Substitutions in a minibinder against a DUF6933 protein

The target was a DUF6933 domain-containing protein from Mycoplasmatota.

Target sequence: MYAWHAHFLKRSGKNLLVLMHDLSRFTVVFYGLKKSHIKELYPMISVGVMNAMMDAGIPLDAIGAYVDRRPESFSFNKTKHRTLVARLNKAVEMVDHILGTDGYHPDSIEQRHAGLFCNELLVCEDNYKVCYHPEEKLREYLELLIK

Starting binder sequence: RAYLRAILRSAGKIGRLYEDEIKPANPRARLIPNLMFDEDGDYYIVITLGSDNGDPFLGASPETRDRFLELAREFLRRFPREIIRIGDEELSAN

A model of the two together, with the target as the first chain:
């Protein structure tokens, strides 16, 4: 439920951070990260994740339940799961395309339009037997916390 | 952060009313929350209830509108630095 993977890279001279939720493939995008953001990465990620959930229309009480139960820190684990790495790499490719095509917001590190686009796409697994939108899948998980 | 948690608990009631009563009556109504940083790095939340076709309460009962206003003002009394808007108008605690 609380496991995310992150890819950190340099793009066009700026720091790009892409987070993807393991269970739902929900994507959160930060671009133009400065040294001050990197020093206090967890508060930045926490706000960006919550704003991305809000953009996706996830109810505030479900977001609050998630925040109540999440670990106090993100864990950046090196993963050996080829599927999770491949999904994250695909998300990064999509984000790079969106930033190039639609541009980016220079006054904010949060690139909420890029995440929203990724989260509205239909994704499929198990030879197209399972298909879902990441934002709807994440909402399903979070709403379980308020029942 | 205990403060952010308290904000989200109280705002969650507003969000639930939107989901259960406002959105079903007017599918064009949108509840749009945003977390912002001030200059000192402190968080605050801006919650906007709006509609691209005018009144976000269109089709909802007067009781639903009154309930929303009650919850919003209760929220603002507890958290006076936060912001709630209905359309273009910023709501006051009273």
């Amino acid at each position: 439920m609380y496991a995310w993977h992150a890819h950190f890279l340099k793009r066009s001279g700026k720091n790009l951070l892409v987070l993807m939720h393991d269970l739902s493939r929900f994507t959160v995008v930060f671009y133009g990260l400065k040294k001050s953001h990197i020093k206090e990465l967890y508060p930045m990620i926490s706000v960006g994740v919550m704003n991305a959930m809000m953009d996706a229309g996830i109810p505030l009480d479900a977001i609050g339940a998630y925040v109540d139960r999440r670990p106090e820190s993100f864990s950046f684990n090196k993963t050996k799961h080829r599927t999770l790495v491949a999904r994250l790499n695909k998300a990064v490719e999509m984000v790079d395309h969106i930033l190039g095509t639609d541009g980016y917001h220079p006054d904010s590190i949060e690139q909420r339009h890029a995440g929203l686009f990724c989260n509205e796409l239909l994704v499929c697994e198990d030879n197209y037997k399972v298909c879902y939108h990441p934002e709807e899948k994440l909402r399903e998980y979070l709403e379980l916390l308020i029942k | 952060r205990a403060y952010l948690r308290a904000i989200l608990r109280s705002a969650g009631k507003i969000g639930r009313l939107y989901e259960d009563e406002i959105k079903p009556a007017n599918p064009r109504a949108r509840l749009i929350p945003n977390l912002m940083f001030d200059e000192d790095g402190d968080y605050y939340i801006v919650i906007t209830l709006g509609s691209d076709n005018g009144d976000p309460f269109l089709g909802a009962s007067p009781e639903t509108r009154d309930r929303f206003l009650e919850l919003a003002r209760e929220f603002l009394r507890r958290f006076p630095r936060e912001i709630i808007r209905i359309g273009d108008e910023e709501l006051s605690a009273n």

Nothing here was measured; all structures and outcomes are computed predictions.

Mutant 1. N34R and I45L were made in the starting binder, the first template. N34, on strand 1, had hydrogen-bonded to target R112, and I45, on strand 2, had only grazed target M54. Predicted binding after the two substitutions was stronger, and the mutant became the template. R34 formed a salt bridge with target E110 and lay against R112 despite their like charges, while L45 packed against M54. Either change could have supplied the gain.

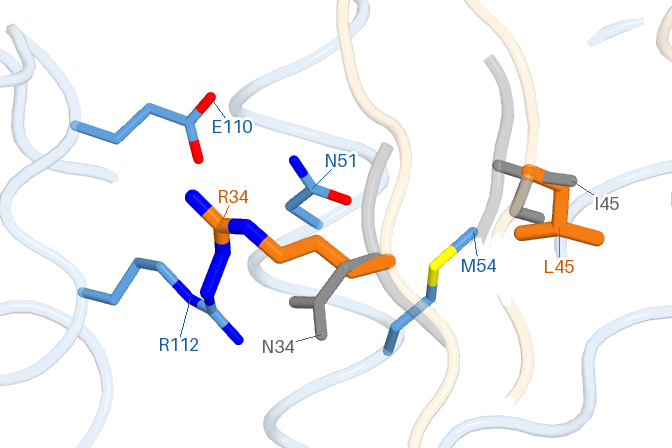
N34R and I45L, with old side chains in gray, new ones in orange, and target N51, M54, E110 and R112 in blue. Only one of the repeated predictions is pictured each time, with dashes for its possible hydrogen bonds; only those that persist from model to model count as bonds in the text.

Mutant 2. A11E was combined with R34G. A11, on helix 1, had brushed target L60, and R34 had contacted target E110 and R112. The prediction was that the pair left the binder holding the target far less tightly. No reliable pose emerged. A carboxylate beside a leucine, the loss of the arginine contacts and a flexible glycine in a strand were all plausible costs.

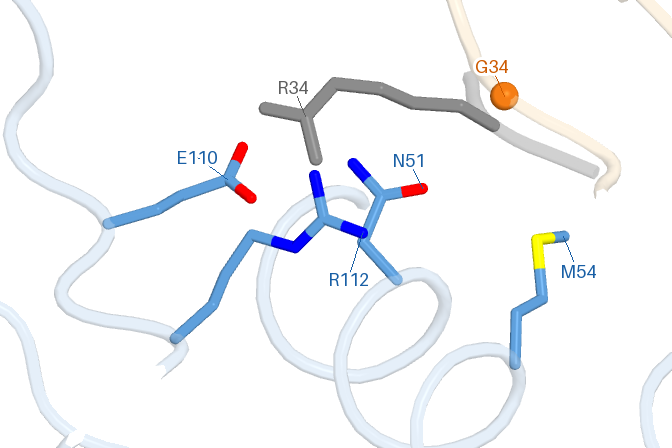
R34G, overlaid on the template's pose, with target N51, M54, E110 and R112.

Mutant 3. R16M and L35E were made together. R16, on helix 1, had touched target P59 and paired with target D61. L35, on strand 1, had packed against target V47, M50 and M54, with a backbone hydrogen bond to target N51. The substitutions greatly reduced predicted affinity, and the binder could not be placed with confidence. Burying a charge among hydrophobic side chains was a likely cause, although losing the D61 salt bridge may have contributed.

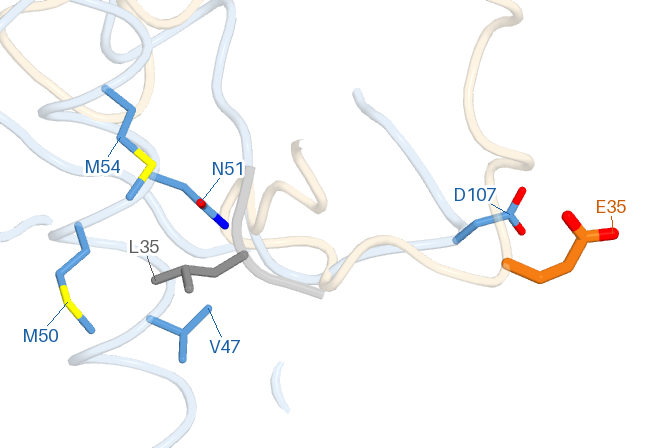
L35E, overlaid on the template's pose, with target V47, M50, N51 and M54.

Mutant 4. R5K and L8E both fell on helix 1. R5 had lain along target G64, A65 and D68, forming a salt bridge with the last, and L8 had rested on target L60, I63 and G64. Computed binding after these changes was much weaker, with no dependable bound structure. Lysine kept the positive charge, so suspicion fell mainly on glutamate facing a nonpolar surface, but the two were not separated.

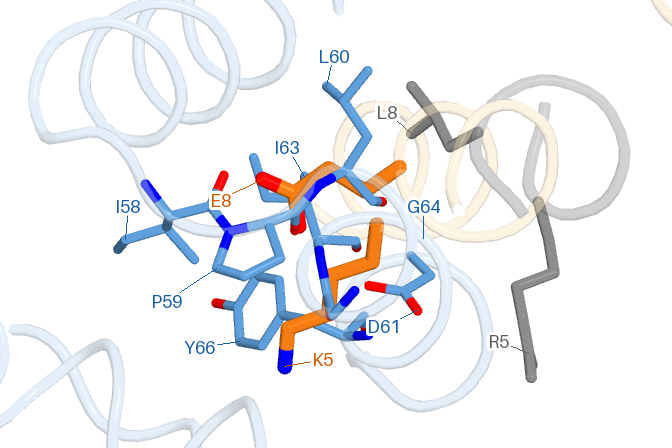
L8E and R5K, overlaid on the template's pose, with target residues including L60, D61, I63 and G64.

Mutant 5. L4F was paired with R34I. L4, on helix 1, had packed against target M50 and V67, and R34 had engaged target E110 and R112. In the model, the pair left the binder attached much less tightly. F4 kept M50 but lost V67, and I34 made only glancing contact with target N51, M54 and R112. The salt bridge to target D68 also passed from binder R5 to R9. The ring may have shifted the helix, while isoleucine could not replace arginine's polar interactions.

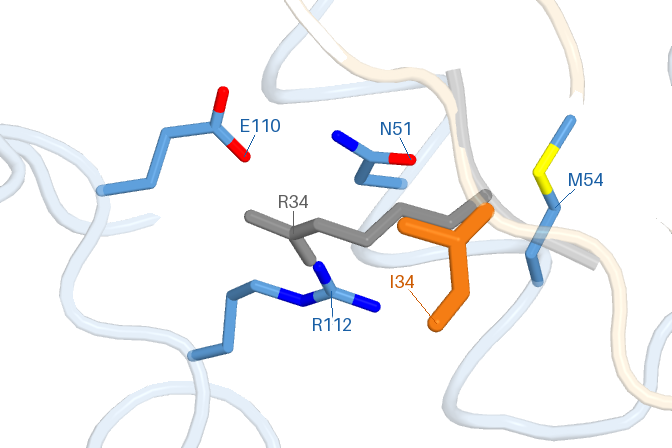
R34I with target N51, M54, E110 and R112.

Mutant 6. L35V shortened the side chain that had packed against target V47, M50 and M54. The substitution reduced predicted affinity. V35 retained V47, M54 and the backbone hydrogen bond to target N51, but no longer reached M50. Hydrophobic character alone was apparently not enough, and leucine's extra length helped fill the site.

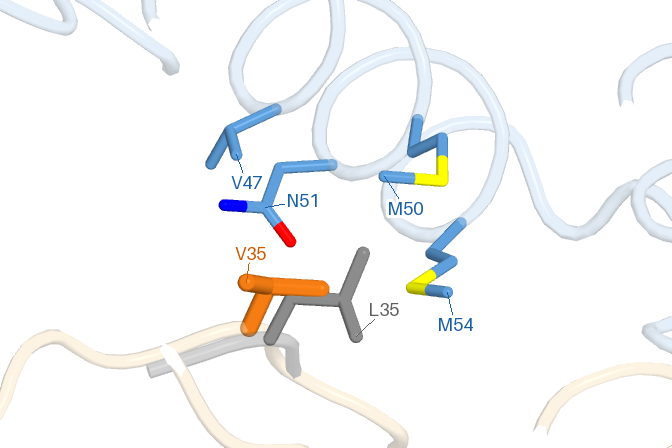
L35V with target V47, M50, N51 and M54.

Mutant 7. P33Y and L35W placed aromatic residues on strand 1. P33 had rested on target M54 and L60, and L35 on target V47, M50 and M54. Binding after the substitutions was predicted to be much weaker, and the binder's position was uncertain. The rings may have been too large to let the strand approach target N51, though neither was tested alone.

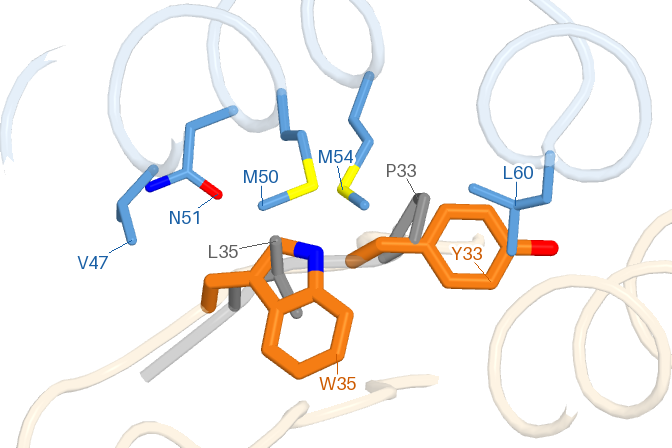
L35W and P33Y with target V47, M50, N51, M54 and L60.

Mutant 8. R1D was combined with A11L. R1, in the binder's N-terminal loop, had touched target V67 and D68, and A11 had just reached target L60. Together they were expected to leave the binder holding far less tightly. No trustworthy complex was obtained. Aspartate could have been repelled by D68, and leucine could have crowded L60.

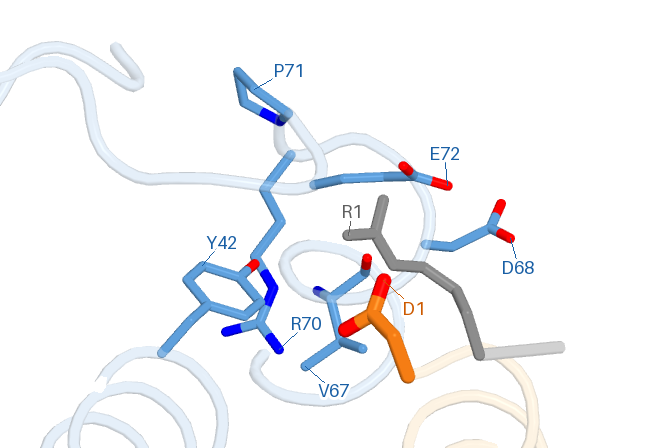
R1D, overlaid on the template's pose, with target residues including V67, D68 and R70.

Mutant 9. R16G and R34D replaced arginines that had formed salt bridges with target D61 and E110, respectively. The substitutions sharply reduced computed affinity and left the pose unresolved. Neither salt bridge could survive. In addition, glycine may have loosened helix 1, and D34 would have brought a negative charge toward E110.

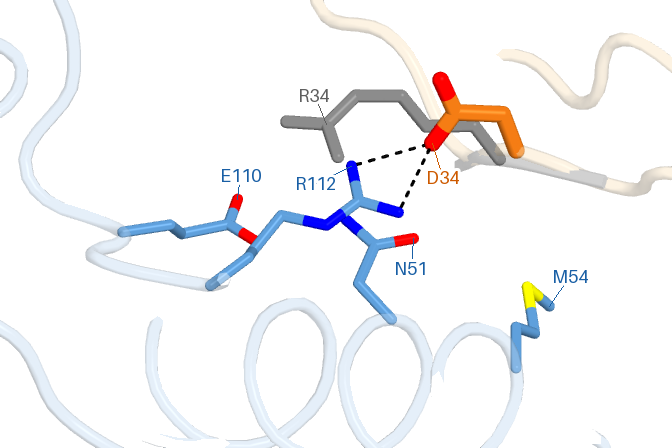
R34D with target N51, M54, E110 and R112.

Mutant 10. R9E reversed a charge on helix 1. R9 had paired with target D68 in the starting binder, but in the template it only skimmed target D61. Predicted binding after R9E was much stronger, and the mutant became the template. E9 likewise only skimmed D61, and binder R5 gained packing against target V67. These contacts did not explain so large a gain. One possibility was that E9 steadied the helix by attracting binder R5 and K13, each about a turn away.

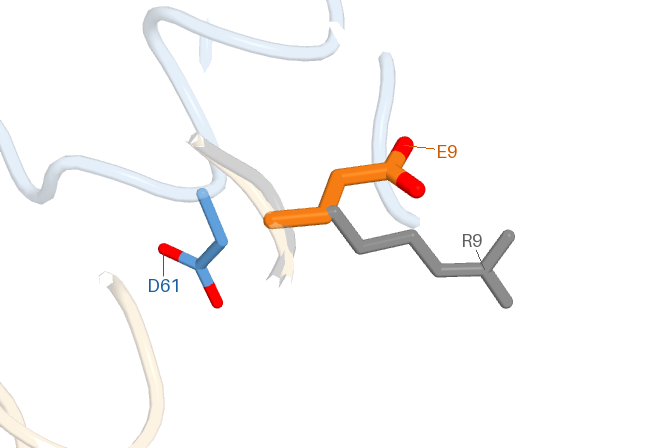
R9E with target D61.

Mutant 11. L4Y replaced the leucine that lay against target M50 and V67. By prediction, it left the binder gripping the target far less tightly. Y4 kept only M50, as F4 had in mutant 5. Binder R5 traded packing on V67 for target D68, and binder F37 lost its contacts with target M44 and V47. An aromatic ring here seemed to disturb the seating of both helix 1 and strand 1.

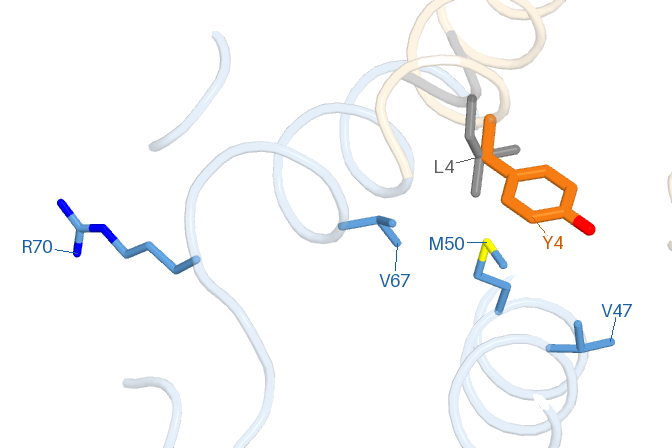
L4Y with target V47, M50, V67 and R70.

Mutant 12. R16K was made with L45W. R16 had touched target P59, paired with target D61 and sat near the like-charged target R139. L45 made only marginal contact with target M54 in this template. The substitutions greatly lowered predicted affinity, and no convincing pose was found. Tryptophan may not have fitted on strand 2, or the shorter lysine may have paired less well with D61.

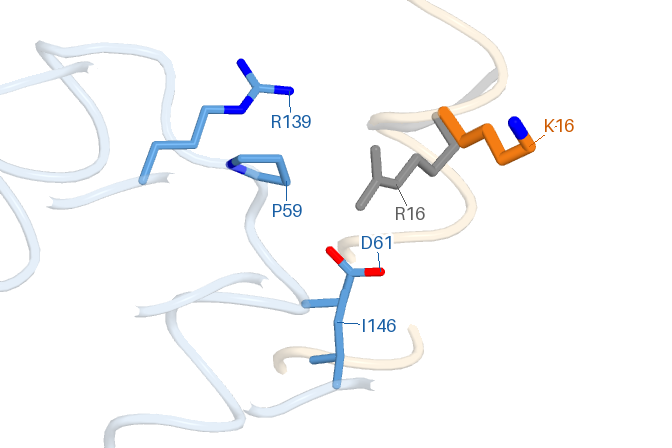
R16K, overlaid on the template's pose, with target P59, D61, R139 and I146.

Mutant 13. R34Q removed the charge from the residue that paired with target E110 and lay against target R112. Modelled binding after R34Q was weaker. Q34 still packed against R112 and added a hydrogen bond to it, but the salt bridge was gone. This single change suggested that attraction to E110 outweighed repulsion from R112, and that arginine accounted for some of the gain in mutant 1.

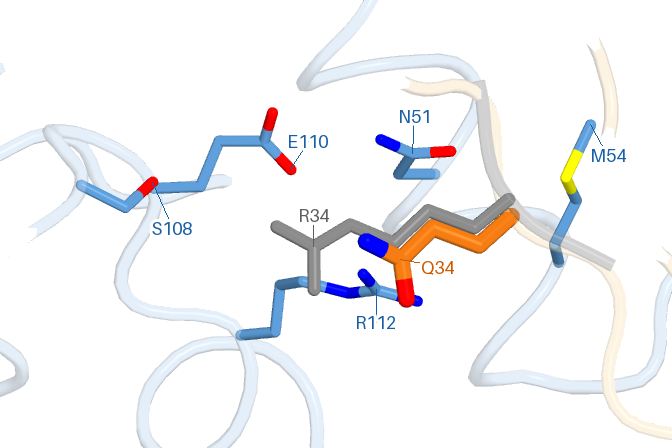
R34Q with target N51, M54, S108, E110 and R112.

Mutant 14. R1S was combined with Y43P. In this template R1 sat near the like-charged target R70, and Y43, on strand 2, packed against target V47. The pair was predicted to leave the binder holding more tightly, and the mutant became the template. S1 hydrogen-bonded to target D68, while binder P43 hardly reached V47. Binder R16 no longer touched target P59 or sat near target R139. Reduced charge repulsion and the new hydrogen bond could have outweighed the lost packing, but the proline's share was unknown.

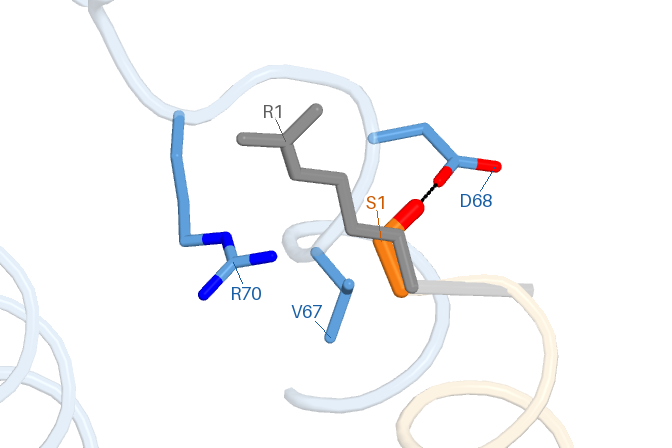
R1S with target V67, D68 and R70.

Mutant 15. A11F enlarged the helix 1 residue that lightly touched target L60. The substitution greatly reduced predicted affinity, and the bound arrangement could not be assigned reliably. Alanine's light contact probably reflected a narrow gap with no room for a ring. That reading also fitted mutants 2 and 8, which carried glutamate and leucine here.

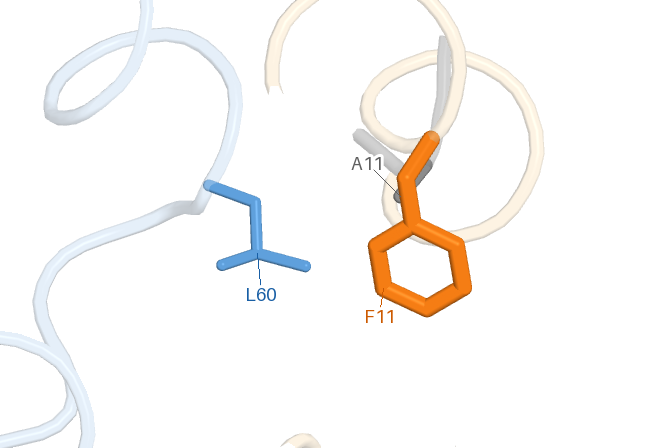
A11F with target L60.

Mutant 16. S1N and L35K were made together. S1 had hydrogen-bonded to target D68, and L35 had occupied the patch formed by target V47, M50 and M54. Predicted binding after the pair was much weaker, without a well-defined pose. As in mutant 3, a charge on the hydrophobic patch was the likelier cause, although an effect of asparagine could not be excluded.

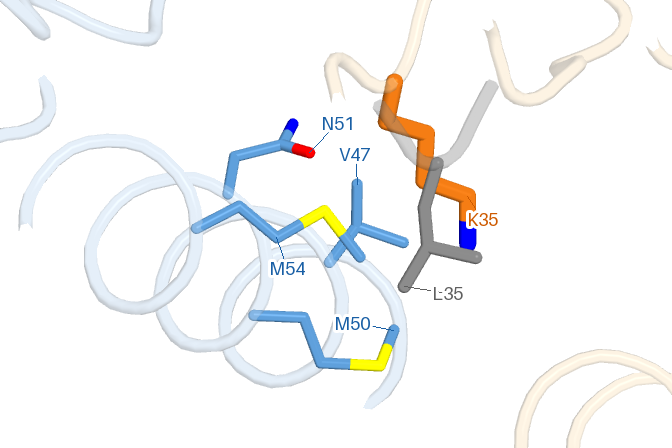
L35K with target V47, M50, N51 and M54.

Mutant 17. R5M and R16N replaced two helix 1 arginines. R5 had packed against target V67 and paired with target D68, close to target R69, and R16 had paired with target D61. As computed, the substitutions left the binder holding less tightly. M5 packed against target G64 and D68, N16 made no lasting target contact, and binder L4 lost V67. Nonpolar packing apparently did not make up for the lost salt bridges.

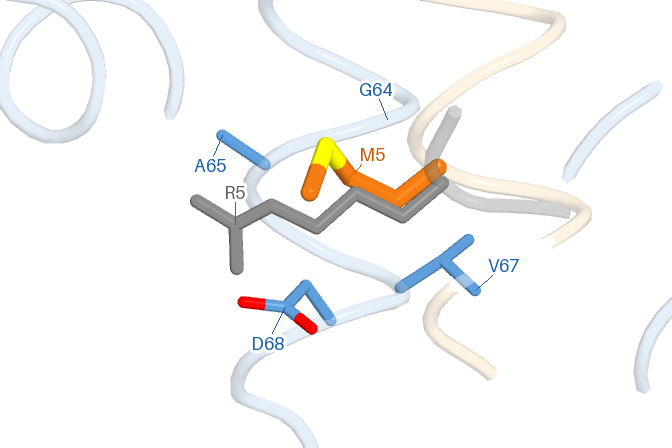
R5M with target G64, A65, V67 and D68.

The best design was mutant 14, which carried R1S, R9E, N34R, Y43P and I45L. Its interface was modelled with confidence, and its predicted binding was much stronger than that of the starting binder.

Final binder sequence: SAYLRAILESAGKIGRLYEDEIKPANPRARLIPRLMFDEDGDPYLVITLGSDNGDPFLGASPETRDRFLELAREFLRRFPREIIRIGDEELSAN

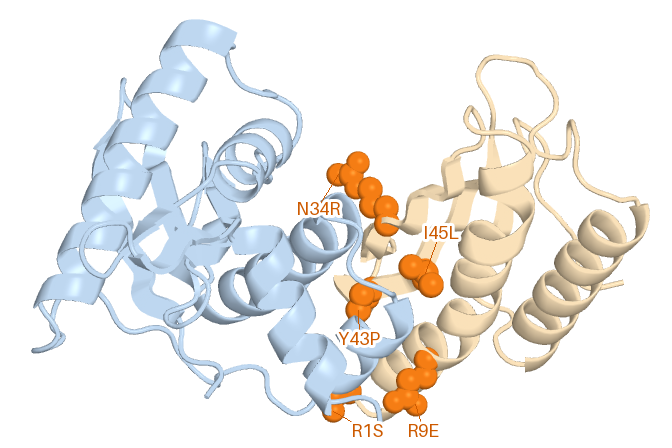
The whole final complex, with the target in pale blue, the binder in pale orange and the side chains that differ from the start as orange spheres.

The predictions favored a closely fitted hydrophobic center. On binder strand 1, this meant L35 against target V47, M50 and M54, with its backbone bonded to target N51. It was flanked by P33 against target M54 and L60, and F37 against target M44 and V47. On binder helix 1, L4 covered target M50 and V67, L8 covered target I63 and G64, and position 11 did best as alanine.

Around that center, the favored design placed R5 and S1 at target D68, R16 at target D61, and R34 against target R112. Arginine outperformed glutamine at binder position 34, although its salt bridge to target E110 did not appear in the final model. Glutamate was strongly favored over arginine at binder position 9 despite making little contact. Binder S1, P43 and L45 each arrived with another substitution, so their individual value remained open.

Single substitutions in the binder argued against aromatic rings at positions 4 and 11 and against shortening L35. Paired ones argued, less directly, against charges at positions 8 and 35, large rings at 33 and 35, and removal of the arginines that faced the target's acidic residues.